# Substitutions in a nanobody against a heavy-metal-associated domain

The target is a heavy-metal-associated domain-containing protein from a Chloroflexota bacterium, possibly one domain of it.

Target sequence: MATEITLEVPAVHCDSCVKTITRTLQALPTVVIADADPLTKLVRLEFEESAVSIGDIREALDEVGFSAED

Starting nanobody (VHH) sequence: DVQLVESGGGLVQAGGSLRVSCAASGRTSIIYAHGWFRQAPGKEREFVAAINWRYDRTYYADSVKGRFTISRDSAKNTVYLQMNSLKPEDTAVYYCAADDVILLSGYDRPTLYDYWGQGTQVTVSS

Folding the sequences together gives this model.
């Protein structure tokens, strides 16, 4: 059963940022980026909690400089 | 790297049909989506259609829904745009684009695509 969440990522300003985030998260099991909007700074994604945690997702974003807000 | 070559453009009468093709070569295993864009003289590049074969999704601009169909032949690494019921306002250079990221939406933004073809001219006469 897929979990859907929306993260606010203030550093996202353009589609180049969107592509970096998407490539980073695609490396994680089961993660699908449904939408990422450089205007709203919102990243909507889906994942299977049995395969990856939200903590893993947030850590991956931190490593590339696109930390999600709490 | 990835090269895209469009073909199949030409002159057609209004109400007619035309199929344009986009053949991909090079490192095609990294490509998960193709988009078709078009640009008429003096206008900005406009989204037409996209296909994502990771999730078998297709997307169309409202102006072409019901008239255009995007499809893919995975064996040939070729994407097609079947254009039916053509109108003079469909006249444009049609560009194929390819992307190495997977999204469920947002494919209508040309800035997402890293790879572009040279374009093929489609002219619809009245």
């Amino acid at each position: 059963m897929a979990t859907e969440i929306t993260l606010e990522v203030p550093a996202v300003h353009c589609d180049s940022c969107v592509k970096t985030i998407t490539r980073t998260l695609q490396a994680l099991p089961t993660v699908v980026i449904a939408d990422a909007d450089p205007l709203t700074k919102l990243v909507r994604l889906e994942f299977e909690e049995s395969a990856v945690s939200i903590g893993d997702i947030r850590e991956a974003l931190d490593e590339v400089g696109f930390s999600a807000e709490d | 790297d990835v090269q895209l070559v469009e073909s199949g453009g030409g002159l057609v009468q209004a109400g007619g049909s035309l199929r344009v093709s986009c053949a991909a070569s090079g490192r095609t295993s990294i490509i998960y989506a193709h988009g078709w864009f078009r640009q008429a003289p003096g206008k900005e590049r406009e989204f037409v259609a996209a296909i994502n074969w990771r999730y078998d999704r297709t997307y169309y601009a409202d102006s072409v829904k019901g008239r255009f169909t995007i499809s893919r032949d995975s064996a040939k690494n070729t994407v097609y745009l079947q254009m039916n019921s053509l109108k003079p306002e469909d006249t444009a250079v049609y560009y194929c684009a390819a992307d190495d990221v997977i999204l469920l939406s947002g494919y209508d933004r040309p800035t997402l695509y890293d790879y572009w073809g040279q374009g093929t001219q489609v002219t619809v006469s009245s």

The site spans a target helix (D15, V18, K19, T22, R23, Q26), a strand (V32 to D37) and the loop residues V31 and P38. The nanobody meets it mainly through CDR3. Numbering is sequential along each chain, rather than by an antibody scheme.

All structures and binding effects here are computed, not measured. Each trial is compared with the parent, the best design so far. Substitutions are always in the binder.

## Trial 1: Y55R/D100S/Y113E

Y55R/D100S/Y113E gives a predicted loss, with no reliable pose. In the parent, Y55 of CDR2 rests on target V32, while in CDR3 D100 forms a salt bridge with target R23 and Y113 grazes target K19. Serine cannot replace that charge pairing, and arginine brings a charge to a hydrophobic contact. Either could contribute.

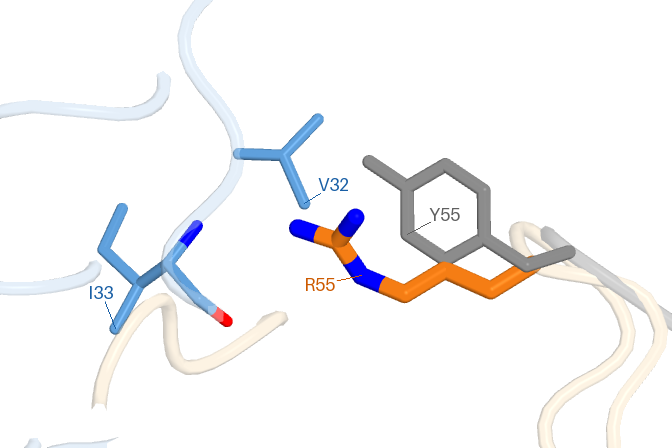
Y55R near target V32 and I33, laid onto the parent's pose, with the old side chain gray, the new one orange and target residues blue. The close-ups each come from a single predicted structure, whose polar contacts are dashed; the discussion ignores those that don't recur across predictions.

## Trial 2: Y55E/L104F/S105Q

Y55E/L104F/S105Q also brings a predicted loss, and its placement is uncertain. The parent's CDR3 follows the target strand: L104 packs against V32 and A34 and pairs backbones with I33, while S105 hydrogen-bonds to A34 and D35. Larger side chains may disturb this close fit, and E55 puts a charge where tyrosine covered target V32.

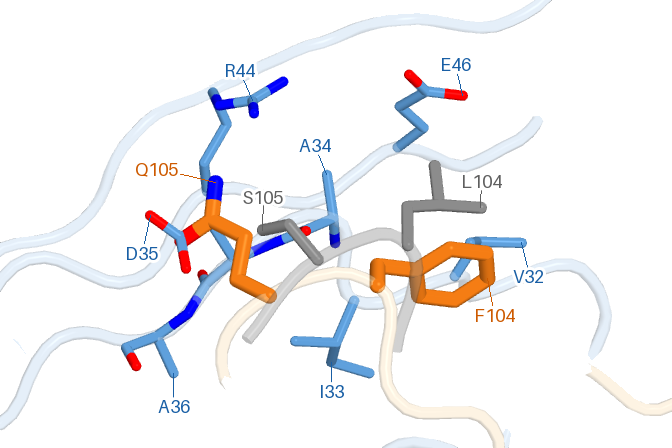
L104F and S105Q laid onto the parent's pose, along target V32 to A36.

## Trial 3: L104T/D114Q

The result for L104T/D114Q is a predicted loss, without a dependable pose. Threonine offers less hydrophobic surface than leucine to target V32 and A34. Glutamine removes the charge through which D114, in CDR3, pairs with target K19 and R23. The strand and helix contacts could both suffer.

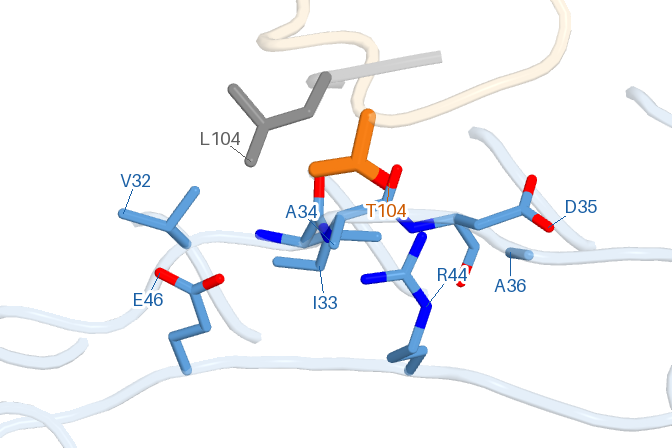
L104T laid onto the parent's pose, near target V32, I33 and A34.

## Trial 4: L103R/T111Q

A predicted loss follows L103R/T111Q, and the model cannot place the variant firmly. In the parent's CDR3, L103 lies against target T22 and I33, and T111 hydrogen-bonds to target D15. Arginine may be too long and polar for the first spot, and glutamine may overreach the second.

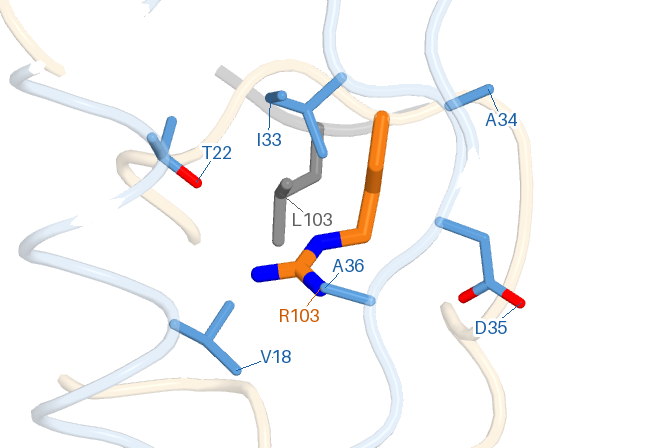
L103R with target V18, T22 and I33 to A36.

## Trial 5: V101I/I102T/T111S

V101I/I102T/T111S leaves predicted binding about the same. In CDR3, I101 still packs on target K19 and T22 but loses valine's contact with R23. T102 hydrogen-bonds to target Q26, replacing isoleucine's packing and backbone bond. S111 keeps threonine's hydroxyl and its contacts with target D15. These modest exchanges may simply balance.

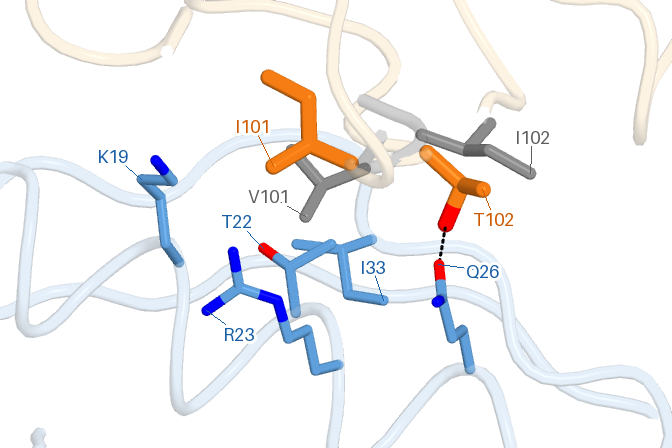
V101I and I102T beside target K19, T22, R23, Q26 and I33.

## Trial 6: I102T/T111S

With I102T/T111S, there is again no appreciable predicted change. T102 keeps the backbone hydrogen bond to target Q26 and trades packing for further hydrogen bonding, while S111 holds target D15 as before. Position 102 apparently does not need a hydrophobic side chain. Comparison with trial 5 suggests that V101I adds little in this setting.

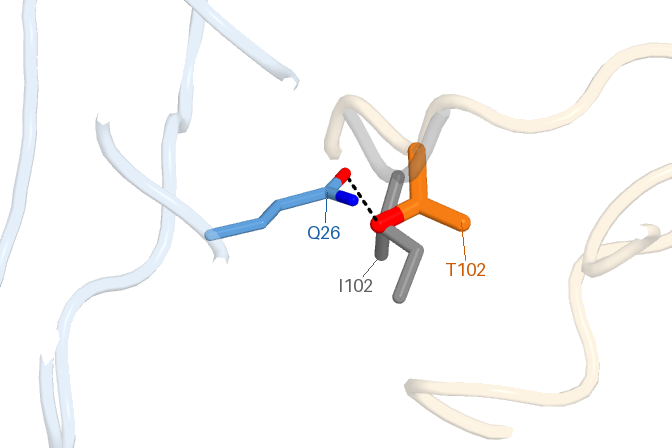
I102T next to target Q26.

## Trial 7: D99S/V101I/I102S

D99S/V101I/I102S produces a large predicted gain and becomes the parent. In CDR3, S99 gives up aspartate's salt bridge with target K19 and has no lasting target contact. I101 packs along target K19, T22 and R23, as valine did. S102 keeps the backbone bond to target Q26 without isoleucine's packing.

Elsewhere, the backbone of binder D100 gains a hydrogen bond to target Q26, and the backbone bond to target K19 passes from binder L112 to T111. The loop may settle better against the helix, but the contacts do not fully explain so large a gain, and no one substitution can be credited.

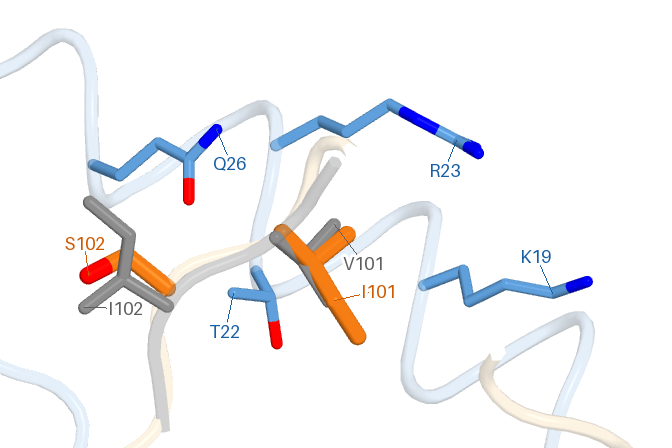
V101I and I102S against target K19, T22, R23 and Q26.

## Trial 8: R54V/I101V/T111R

R54V/I101V/T111R causes a large predicted loss and leaves the pose unresolved. The parent's R54, in CDR2, only brushes target Q26 and V31. Valine at 101 trims the side chain lying on the helix, though earlier designs accommodated it. Arginine at 111 might seem to suit target D15, but it replaces a short hydrogen-bonding side chain and brings positive charge near target K19.

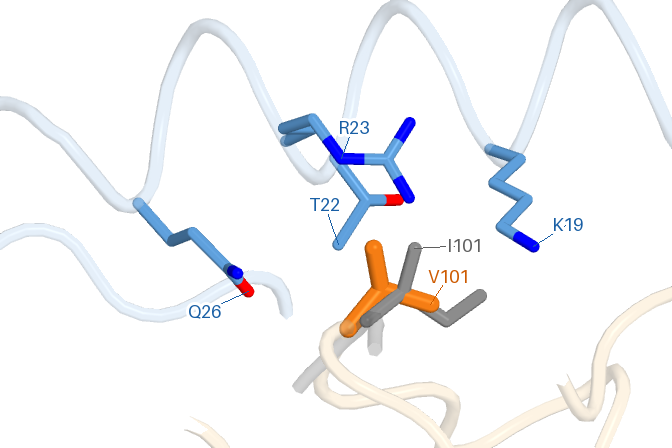
I101V facing target K19, T22, R23 and Q26.

## Trial 9: D100N/L103Y/L104I

For D100N/L103Y/L104I the predicted loss is large, and no clear pose emerges. Asparagine keeps the size of D100 but cannot form its salt bridge with target R23. Tyrosine adds bulk where L103 meets target T22 and I33, and isoleucine branches next to the backbone that pairs with target I33. Both charge and shape may be involved.

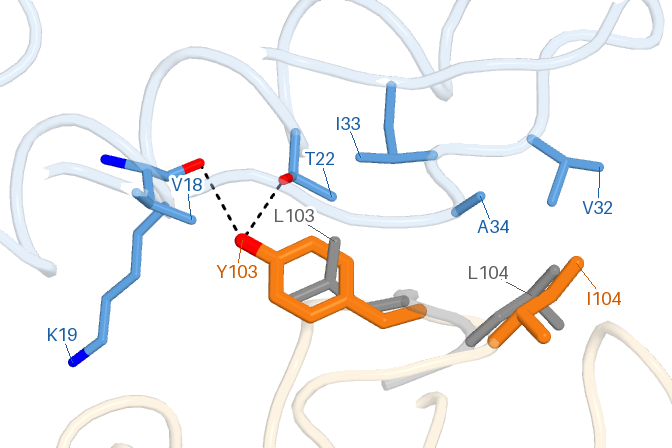
L103Y and L104I among target V18, K19, T22 and V32 to A34.

## Trial 10: Y32L/Y55W/D100E

Y32L/Y55W/D100E leads to a large predicted loss, with no trustworthy placement. In the parent, binder Y32 of CDR1 packs on target Q26, and binder Y55 on target V32. Leucine shrinks the first side chain and tryptophan enlarges the second. Glutamate keeps the charge that pairs with target R23 but reaches farther. Similar chemistry may not be enough when the geometry shifts.

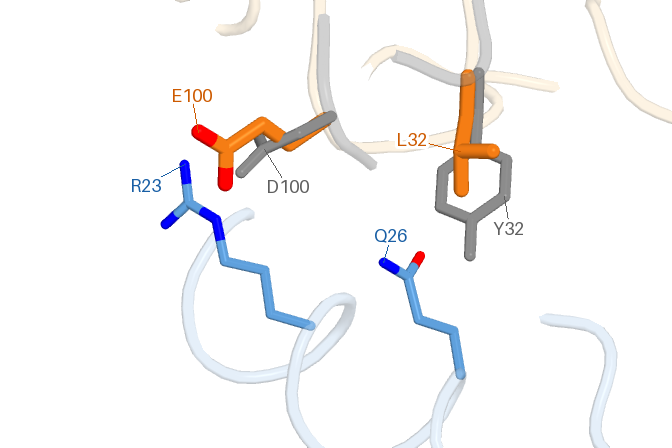
D100E and Y32L laid onto the parent's pose, near target R23 and Q26.

## Trial 11: Y32K/S105D/T111S

Y32K/S105D/T111S registers a predicted loss. Binder K32 only skims target Q26, where tyrosine packed. D105 pairs backbones with target A34 but loses serine's side-chain hydrogen bonds to that residue and D35, and its negative charge probably suits target D35 poorly. S111 preserves the contacts with target D15 and K19, making it the least likely cause.

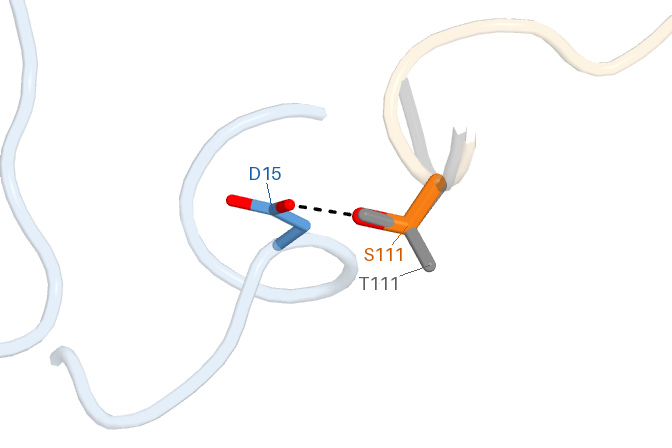
T111S beside target D15.

## Trial 12: R54V/I101V/S102P

A large predicted loss accompanies R54V/I101V/S102P, and the pose is uncertain. Position 102 bonds to target Q26 through its backbone in the parent. Proline restricts that backbone and removes its amide hydrogen, which could break the contact. However, R54V/I101V also appears in trial 8, so the shorter side chains near target Q26 could matter too.

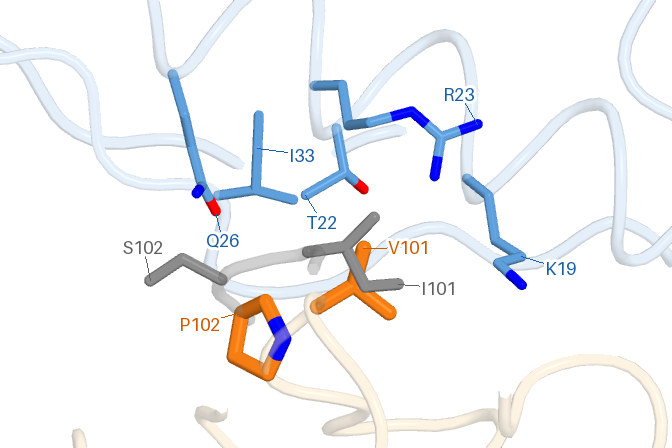
I101V and S102P with target K19, T22, R23, Q26 and I33.

## Trial 13: S102T/L103F/L104P

S102T/L103F/L104P yields a large predicted loss and no settled pose. Threonine at 102 bonded to target Q26 in earlier trials, so the other substitutions are likelier causes. Phenylalanine may crowd target T22 and I33, while proline could distort the backbone pairing between position 104 and target I33.

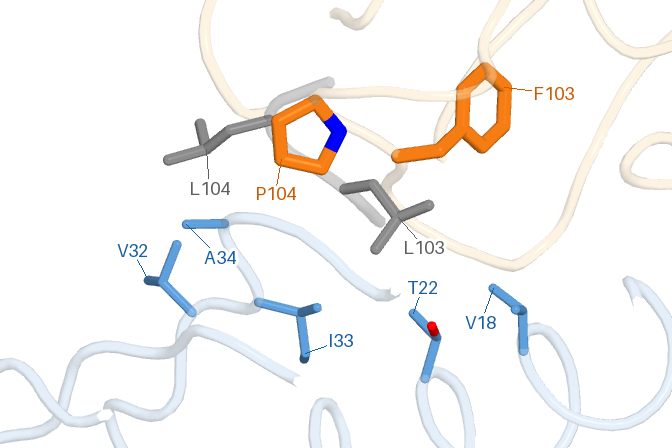
L104P and L103F near target V18, T22 and V32 to A34.

## Trial 14: L103F/L104P/L112I

L103F/L104P/L112I likewise shows a large predicted loss, without a credible pose. In the parent's CDR3, L112 packs on target D15 and V18, and isoleucine would reshape that contact. The recurrence of L103F/L104P points toward disruption along the target strand, though it does not separate those substitutions.

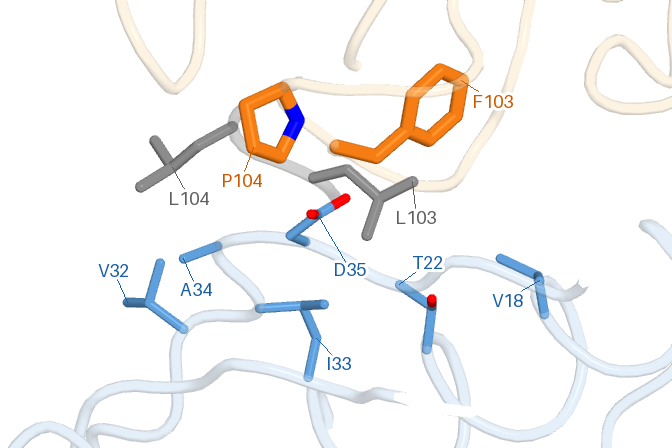
L104P and L103F alongside target V18, T22 and V32 to D35.

## Trial 15: A33T/G106R

A33T/G106R delivers a predicted gain and is carried forward. Binder position 33, in CDR1, has no persistent target contact before or after. G106 in CDR3 had none either, but R106 forms salt bridges with target D35 and D37, packs on D37 and hydrogen-bonds to the backbone of A36. Matching this acidic patch is the likely benefit, although A33T could act indirectly.

Binder S105 now packs on target D35, and binder L112 on target K19. Meanwhile, L103 loses its packing on target T22 and I33, and L104 its packing on target V32, so those contacts appear dispensable here.

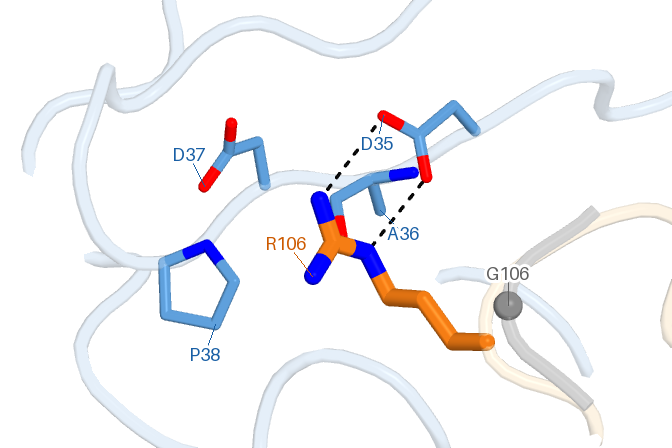
G106R with target D35, A36, D37 and P38.

## Trial 16: W53S/D108E/T111S

W53S/D108E/T111S gives a predicted gain and becomes the parent. Neither position 53 in CDR2 nor 108 in CDR3 holds a steady target contact, before or after. S111 retains threonine's hydrogen bond and packing with target D15 and its backbone bond to target K19. The contacts do not explain this gain.

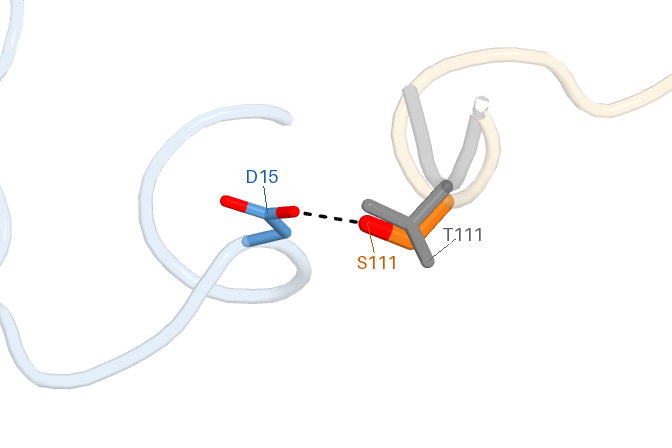
T111S at target D15.

## The final design

The best design comes from trial 16 and carries A33T/W53S/D99S/V101I/I102S/G106R/D108E/T111S. It shows a large predicted gain over the start, with moderate confidence in the modelled interface.

Final sequence: DVQLVESGGGLVQAGGSLRVSCAASGRTSIIYTHGWFRQAPGKEREFVAAINSRYDRTYYADSVKGRFTISRDSAKNTVYLQMNSLKPEDTAVYYCAASDISLLSRYERPSLYDYWGQGTQVTVSS

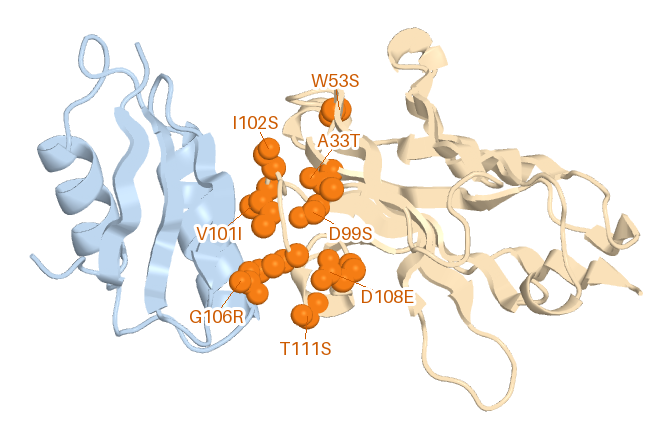
The final complex, with the target pale blue, the binder pale orange and side chains that differ from the start as orange spheres.

## What the predictions favor for this target

The predictions favor a CDR3 that matches the target's separate charged patches. Binder D100 pairs with target R23, and D114 with K19 and R23, while the acid at 99 can be spared. Binder R109 meets target D15, and R106 meets D35 and D37.

Small hydroxyl side chains suit the close polar contacts: serine at 105 for target A34 and D35, and serine or threonine at 111 for target D15. Position 102 accepts serine and bonds through its backbone to target Q26. Binder I101 and L112 supply aliphatic packing along the helix, while binder Y32 and Y55 cover target Q26 and V32, respectively. Binder R54 bonds to the backbone of target Q26.

The predictions disfavor proline at 102 or 104, an acid at 105, long side chains at 111, and replacing binder Y32, R54, Y55, D100 or D114. Leucine remains the safer choice at 103 and 104, since every variant changing either shows a predicted loss, even though neither holds a steady contact in the final model. Each warning rests on combined substitutions, so its weight at any single position is uncertain.